Scientist: The target is a helix-turn-helix family protein from Lactobacillales.

Target sequence: MHLNEFVGNKIKTFREARGMTQDMLADKLKTTRQTISRYENGDRKANQDVLFELSVIFGVKVDDFFPSRDNISEESPLATIAAHMANSEKKLTKSDIDKINDYIDLILDSKK

Starting binder: SSEEERMRQFQIALYQYYIKGFKIIRAGLVGYLAAARAEGDKEMAGLIANLLRRIDDLIAELERDIARLRQ

In silico complex, binder last:
Amino acid sequence: MHLNEFVGNKIKTFREARGMTQDMLADKLKTTRQTISRYENGDRKANQDVLFELSVIFGVKVDDFFPSRDNISEESPLATIAAHMANSEKKLTKSDIDKINDYIDLILDSKK
Amino acid sequence: SSEEERMRQFQIALYQYYIKGFKIIRAGLVGYLAAARAEGDKEMAGLIANLLRRIDDLIAELERDIARLRQ
Repeated sequence: MHLNEFVGNKIKTFREARGMTQDMLADKLKTTRQTISRYENGDRKANQDVLFELSVIFGVKVDDFFPSRDNISEESPLATIAAHMANSEKKLTKSDIDKINDYIDLILDSKK
Repeated sequence: SSEEERMRQFQIALYQYYIKGFKIIRAGLVGYLAAARAEGDKEMAGLIANLLRRIDDLIAELERDIARLRQ
């Protein structure tokens, strides 16, 4: 699972757990319902500023948007990639390398 | 202000999360690099070596950012 998709699923889960519509969250984040929908389905990256605002709105920590390291069977992008690479029966492919490079790029872009 | 302090602590936690994850990925890549070299796969070895350099650069940048955020 791509990191944006995982984070988007968490945003949706936290929003729904609090009984909020996309419109209500959009109002609190001072954006549009369409933008919330794009965050939730991973079509738009939630950068550092957005994640901070969401953490305040939802009352959660930054860690809560990302997979737990203690649950390797979950879709942890970083832990999943590392576990794949440590598996002696699996080959590293150019696609795996491209995914890691893309992840680095996403992190560097999120700092902007 | 307290909002600025909360944002600062959020950024530190986020960067620490990234560093921990990429150290795990780095360890796996070191093993794959050794295997690629042993097999004579120069293209794959080059790709892995370049990726390791990028990961090291990222970790170093995030560590510097954390240090700045903590002063």

The structures and changes in binding discussed here all come from prediction rather than measurement.

What happens with Ile25 to Leu in the binder's first helix? The isoleucine lies against target Leu78, Ile81, Ala82, Met85 and Ile100.

Colleague: Expected binding is about the same, so the parent, meaning the best design so far, stays. Leucine keeps only Ile81 and Ile100, but its similar size and hydrophobicity probably suffice.

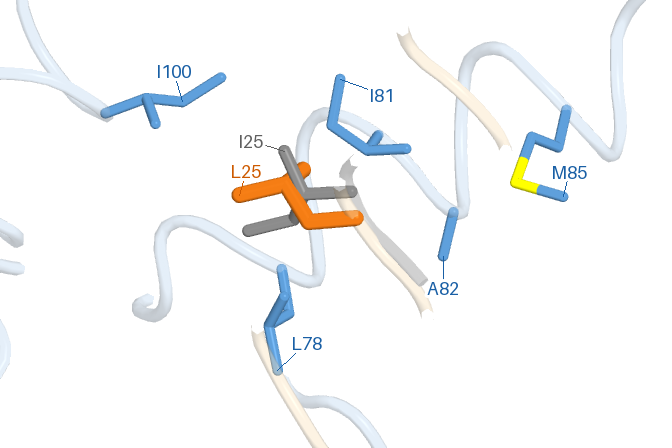
Ile25 to Leu near target Ile81 and Ile100, with the old side chain gray, the new one orange and target residues blue. These views use one predicted model apiece and draw its polar contacts as dashes; the discussion ignores those that don't recur across predictions.

Scientist: And Tyr32 to Ala? The tyrosine touches target Met85 and Leu92 and hydrogen-bonds to the backbone of Met85 and Lys90.

Colleague: No real change is predicted, and the parent stands. Alanine retains just Leu92, suggesting that the ring and its hydrogen bonds add little.

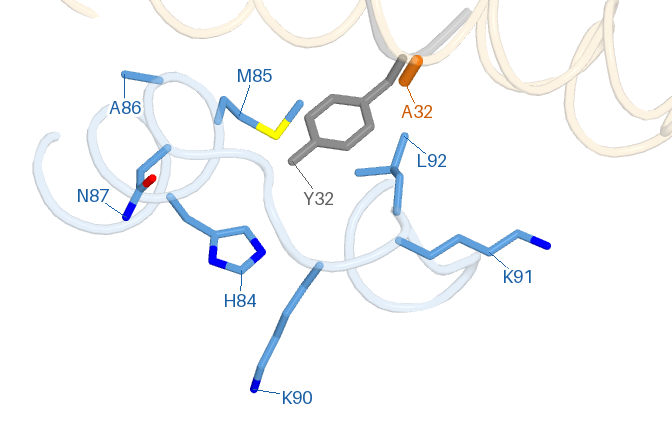
Tyr32 to Ala near target Met85, Lys90 and Leu92.

Scientist: What about Gly21 to Gln, where the glycine only grazes target Leu78?

Colleague: This mutant is expected to be a stronger binder and becomes the parent. Glutamine reaches target Leu78, Ala79 and Ala82, plausibly filling empty space while favoring the helix more than glycine does. The binder also repositions: its Arg6 and Met7 leave target Phe52 for Phe66 and Leu3, respectively, and its Glu3 forms a salt bridge with target Lys45.

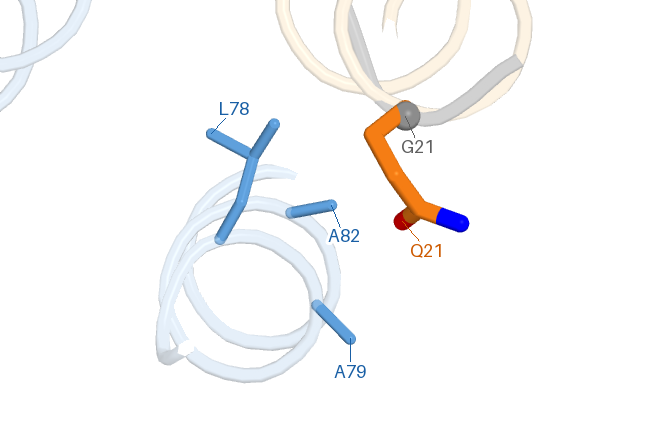
Gly21 to Gln near target Leu78, Ala79 and Ala82, with the old binder overlaid on the new pose.

Scientist: Suppose we combine Leu14 to Tyr, Leu29 to Met and, in the second helix, Met44 to Asn. Leu14 touches target Ile72, Leu29 touches Met85 and Leu92, and Met44 touches Ile97.

Colleague: A weaker binder is expected, so we keep the parent. Tyr14 still meets Ile72, but Met29 loses Met85, Asn44 hardly reaches Ile97, and the Lys45 salt bridge goes. Thinner hydrophobic packing may be responsible, though no mutation can be singled out.

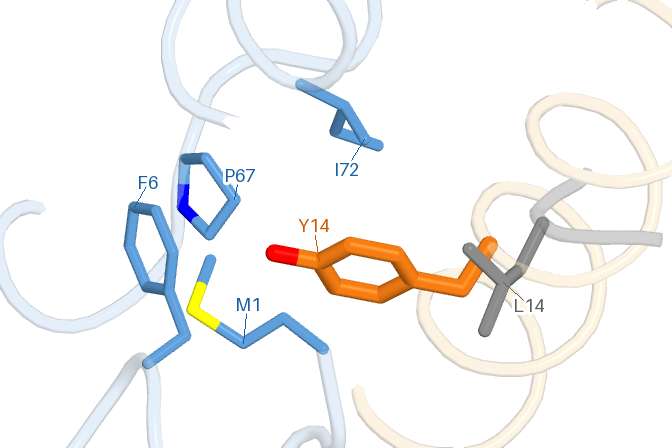
Leu14 to Tyr near target Phe6, Pro67 and Ile72.

Scientist: How about Phe10 to Tyr, Gln21 to Ala and Tyr32 to Asn? Phe10 rests on target Phe6, Pro67 and Ile72, Gln21 on Leu78, Ala79 and Ala82, and Tyr32 on Met85 and Leu92, with a bond to the Lys90 backbone.

Colleague: Predicted binding holds level, and the parent remains. Tyr10 keeps only Phe6, Ala21 only Leu78, and Asn32 only Leu92. The contacts don't explain this tolerance, but perhaps part of glutamine's benefit lay simply in replacing glycine.

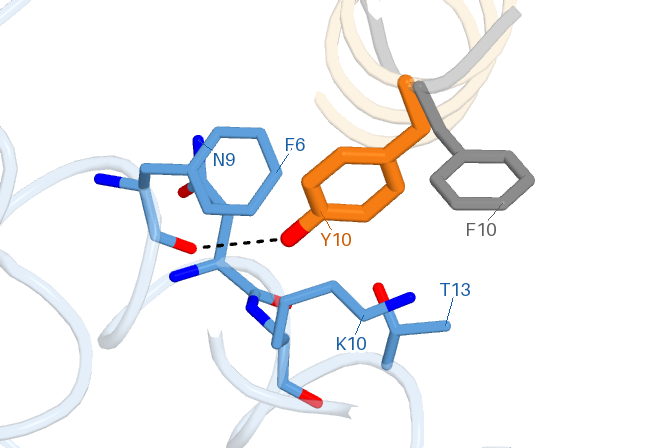
Phe10 to Tyr near target Phe6, with the old binder overlaid on the new pose.

Scientist: What does Tyr18 to Asp do? The ring sits against target Leu78 and Ile107.

Colleague: The mutant is expected to bind much like the parent, which we retain. Aspartate keeps Leu78 and gives up Ile107, so a large aromatic seems dispensable here.

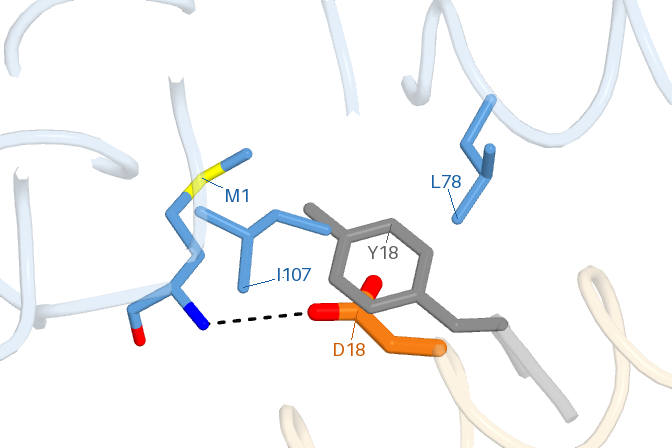
Tyr18 to Asp near target Met1, Leu78 and Ile107.

Scientist: And Glu3 to Tyr? The glutamate touches target Leu3 and makes that salt bridge with Lys45.

Colleague: Expected strength is essentially unchanged, as is our choice of parent. Tyrosine hydrogen-bonds to target Asn4 and lies against Lys45 and Phe66, which may offset the lost charge pair.

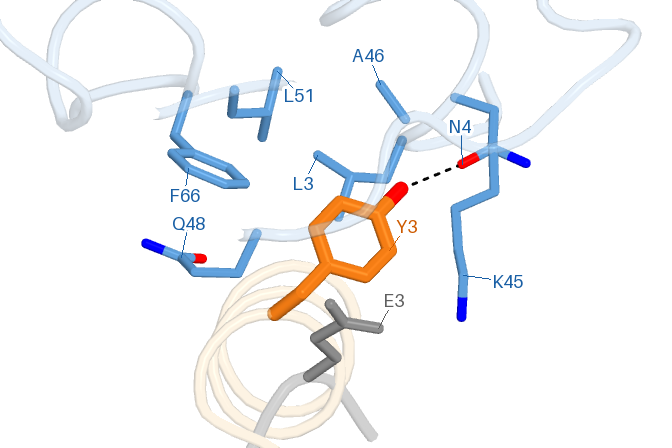
Glu3 to Tyr near target Leu3, Asn4, Lys45 and Phe66.

Scientist: Take Ile25 to Thr with Leu58 to Gly and Asp65 to Glu in the second helix. Ile25 contacts target Ile81, Ala82, Met85 and Ile100, Leu58 contacts Ile104, Ile107 and Leu108, and Asp65 pairs with Lys111.

Colleague: That is expected to be a weaker binder and is set aside. Thr25 and Gly58 only brush the target, Glu65 has no lasting partner, and the binder shifts back toward target Phe52. Shrinking two hydrophobic side chains probably leaves gaps, though the lost salt bridge could also matter.

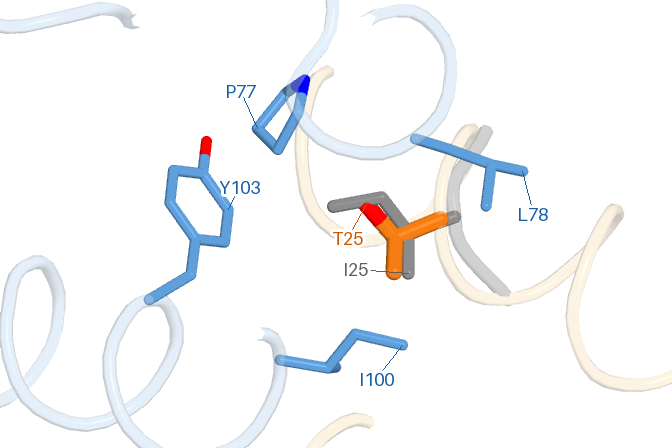
Ile25 to Thr near target Leu78, Ile100 and Tyr103, with the old binder overlaid on the new pose.

Scientist: What about Met44 to Ser alone, given its contact with target Ile97?

Colleague: It is predicted to bind about equally well, so the parent stays. Serine makes no persistent contact, suggesting that this position is peripheral.

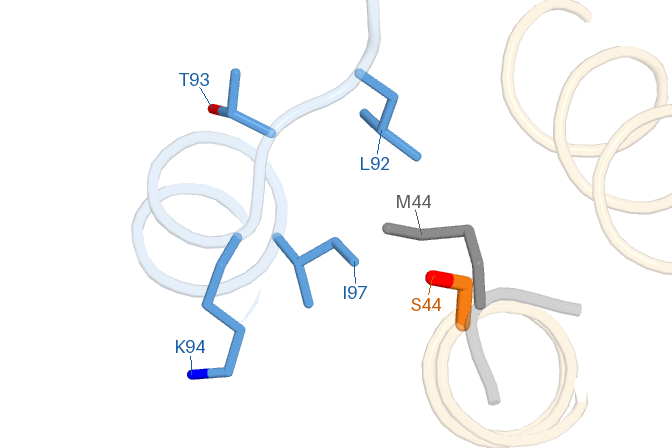
Met44 to Ser near target Lys94 and Ile97.

Scientist: Now consider Phe10 to Tyr, Arg54 to Phe and Leu58 to Tyr. Phe10 touches target Phe6, Pro67 and Ile72, and Leu58 touches Ile104, Ile107 and Leu108. Arg54 lies on Ile104, hydrogen-bonds to Asn101 and pairs with Asp105.

Colleague: We expect a far weaker binder and keep the parent. The mutant has no reliably predicted placement, so contacts cannot explain the result. Phenylalanine cannot make arginine's polar interactions, and two new rings might crowd the second helix's interface, but that is conjecture.

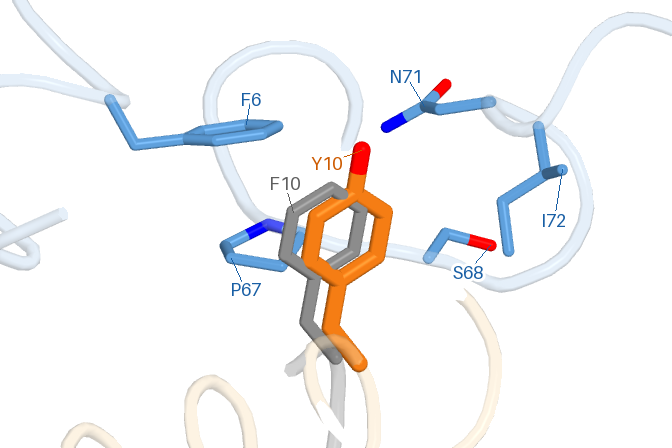
Phe10 to Tyr near target Phe6, Pro67 and Ile72.

Scientist: What of Phe10 to His, Leu14 to Phe and Ile25 to Phe? Phe10 and Leu14 share target Ile72, Phe10 also meets Phe6 and Pro67, and Ile25 covers Ile81, Ala82, Met85 and Ile100.

Colleague: This combination is expected to be a weaker binder and is dropped. His10 hydrogen-bonds to target Asp63, Phe14 moves to Leu3, and Phe25 trades Ile100 for Leu78. Leaving the hydrophobic patch around Ile72 may cost more than the new contacts return.

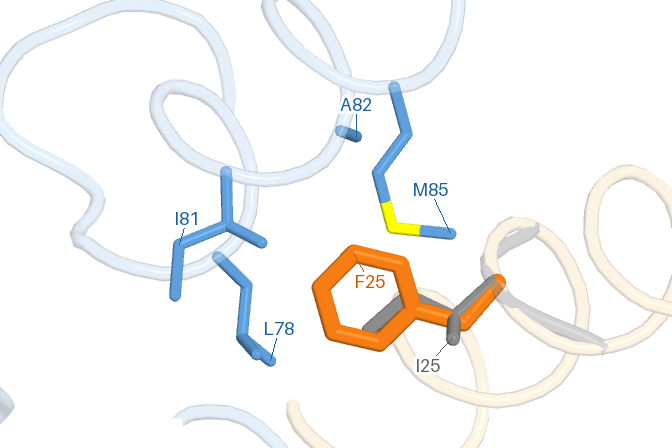
Ile25 to Phe near target Leu78, Ile81, Ala82 and Met85, with the old binder overlaid on the new pose.

Scientist: And Glu63 to Arg, at a second-helix position with no lasting target contact?

Colleague: Predicted binding is similar, and the parent stands. Arginine finds no partner either, which probably makes the charge reversal immaterial.

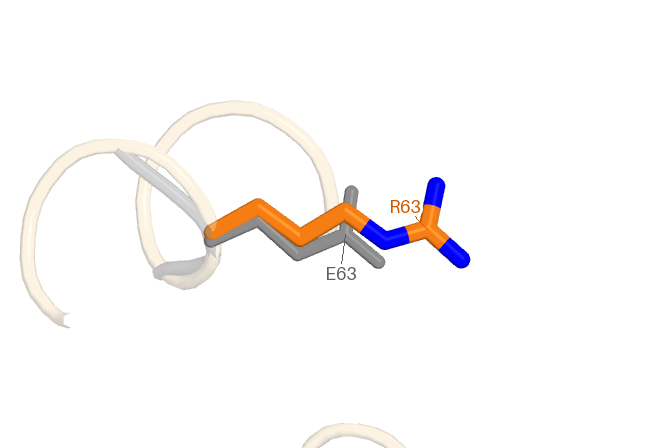
Glu63 to Arg, with no target residue near enough to show.

Scientist: How do Glu3 to Lys, Leu14 to Val and Phe22 to Leu fare together? Glu3 meets target Leu3 and Lys45, Leu14 meets Ile72, and Phe22 spans Leu78, Ile104 and Ile107.

Colleague: They are expected to give a weaker binder, so none is kept. The binder repositions, with Lys3 disengaged, Val14 on target Gln48 and Val62, and Leu22 holding only Ile107. Reduced hydrophobic coverage could contribute, as could repulsion from Lys45.

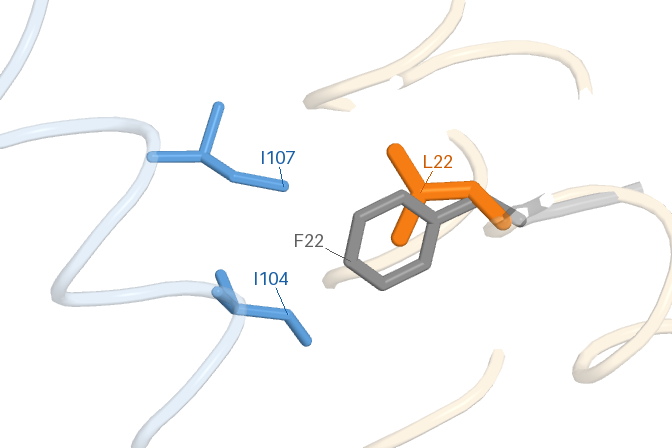
Phe22 to Leu near target Ile104 and Ile107, with the old binder overlaid on the new pose.

Scientist: What about Phe22 to Asn, Leu51 to Gly and Ile55 to Met? Phe22 has those same partners, Leu51 rests on target Ile97, Ile100 and Asn101, and Ile55 skims Ile100 and Ile104.

Colleague: Here the expectation is a weaker binder, and the parent stays. The pose changes, and although Met55 settles on Ile104, Asn22 and Gly51 scarcely reach the target. One methionine probably cannot replace two substantial hydrophobic side chains, and glycine may loosen the helix.

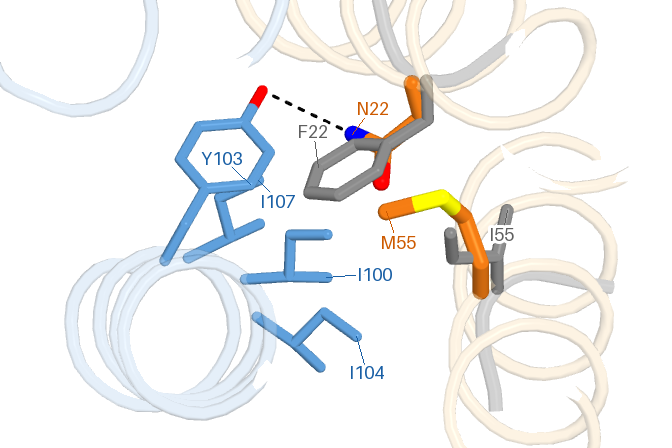
Phe22 to Asn and Ile55 to Met near target Ile100, Tyr103, Ile104 and Ile107, with the old binder overlaid on the new pose.

Scientist: And Gln11 to Met? The glutamine just brushes target Met1.

Colleague: The mutant is expected to bind comparably and does not replace the parent. Methionine makes no stable contact, so its hydrophobicity seems to go unused.

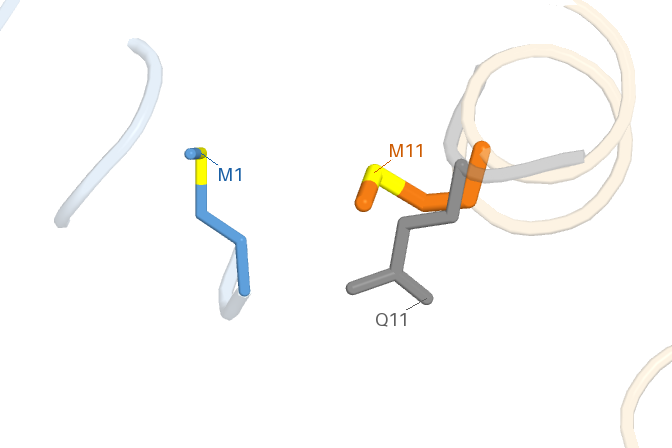
Gln11 to Met near target Met1.

Scientist: Suppose Glu3 to Tyr and Tyr18 to Asp come together with Glu39 to Lys. Glu3 contacts target Leu3 and Lys45, Tyr18 contacts Leu78 and Ile107, and Glu39 has no regular partner.

Colleague: This is expected to be a stronger binder, and all three mutations enter the new parent. Tyr3 lies on target Gln48, Asp18 touches Leu78 and hydrogen-bonds to the Met1 backbone, and Lys39 remains unengaged. Binder Met7 and Phe10 gain target Phe66, while binder Gln11 bonds to the target's Leu3 backbone. A better fit around the target's N-terminus may explain it. The first two mutations were neutral separately and the third is untested alone, so the credit belongs to the combination.

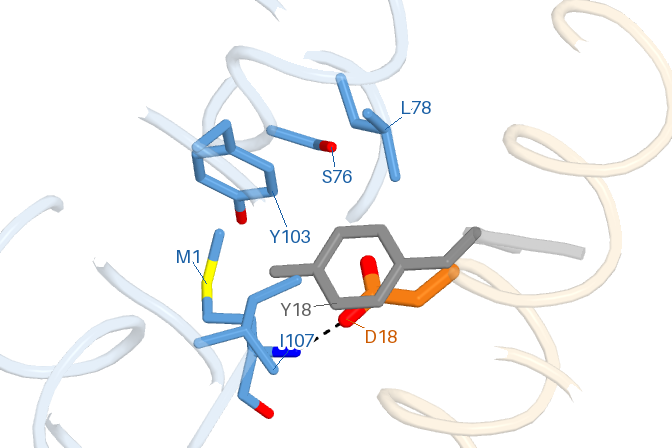
Tyr18 to Asp near target Met1, Leu78 and Ile107.

Scientist: What does Phe10 to Tyr do by itself in this parent? The ring now sits on target Leu3, Phe66 and Pro67.

Colleague: It is expected to make a weaker binder, so phenylalanine stays. Tyrosine touches Pro67 and Ile72 instead, and binder Gln11 loses its bonds to the target's Met1 and Leu3 backbone. The hydroxyl may fit poorly in this arrangement, although an earlier combination tolerated it.

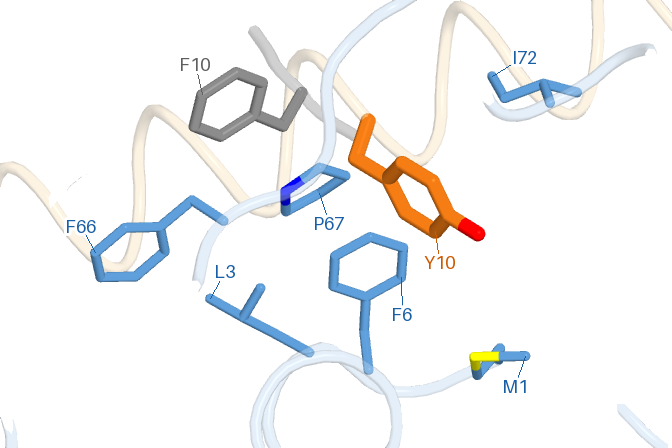
Phe10 to Tyr near target Leu3, Phe66, Pro67 and Ile72.

Scientist: And Phe10 to Tyr with Asp18 to Tyr and Tyr32 to Lys? Phe10 has the same partners, Asp18 meets target Met1 and Leu78, and Tyr32 meets Met85, Lys90 and Leu92.

Colleague: Again we expect a weaker binder and retain the parent. Tyr10 hydrogen-bonds to target Glu75 but leaves Leu3 and Phe66, Tyr18 exchanges Met1 for Ile107, and Lys32 loses Met85. Disturbed N-terminal contacts are again a plausible cause.

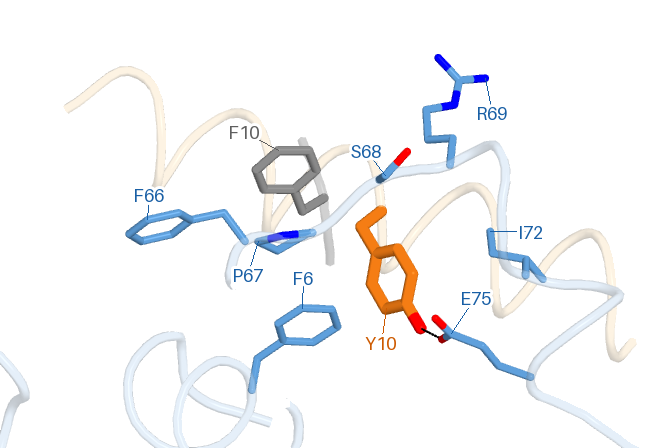
Phe10 to Tyr near target Phe6, Pro67, Ile72 and Glu75.

Scientist: Which design comes out best overall?

Colleague: The one carrying Glu3 to Tyr, Tyr18 to Asp, Gly21 to Gln and Glu39 to Lys. It is expected to be a far stronger binder than the start, with a confidently modelled interface.

Its sequence is: SSYEERMRQFQIALYQYDIKQFKIIRAGLVGYLAAARAKGDKEMAGLIANLLRRIDDLIAELERDIARLRQ

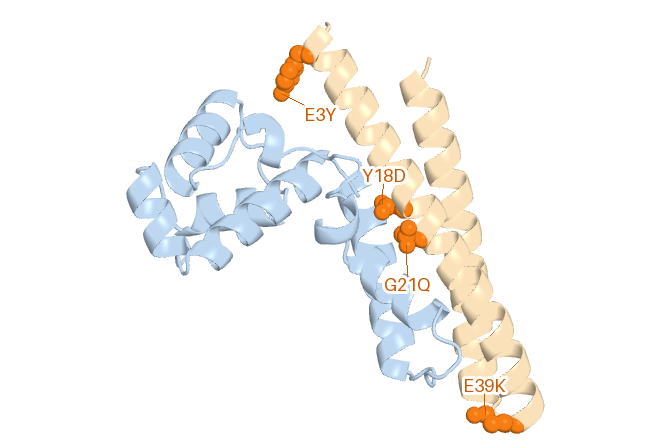
The final complex, with the target pale blue, the binder pale orange and side chains that differ from the start as orange spheres.

Scientist: So what does this target want from a binder?

Colleague: The predictions favor broad hydrophobic coverage from both helices. Binder Phe22, Ile25, Leu29, Leu51 and Leu58 cover the target's surface from Leu78 to Ile107, with leucine also acceptable at 25. Position 21 does better with glutamine than glycine. Binder Phe10 and Leu14 suit the patch around target Leu3, Phe66, Pro67 and Ile72, with Gln11 and Asp18 bonding to the N-terminal backbone. Binder Arg54 and Asp65 supply charges complementary to target Asp105 and Lys111.

Binder positions 32, 44 and 63 appear forgiving. The predictions argue against tyrosine at 10 in the final design. They also disfavor shrinking the hydrophobic residues at 22, 25, 51 and 58, or placing aromatics at both 54 and 58, though that evidence comes only from combined mutations.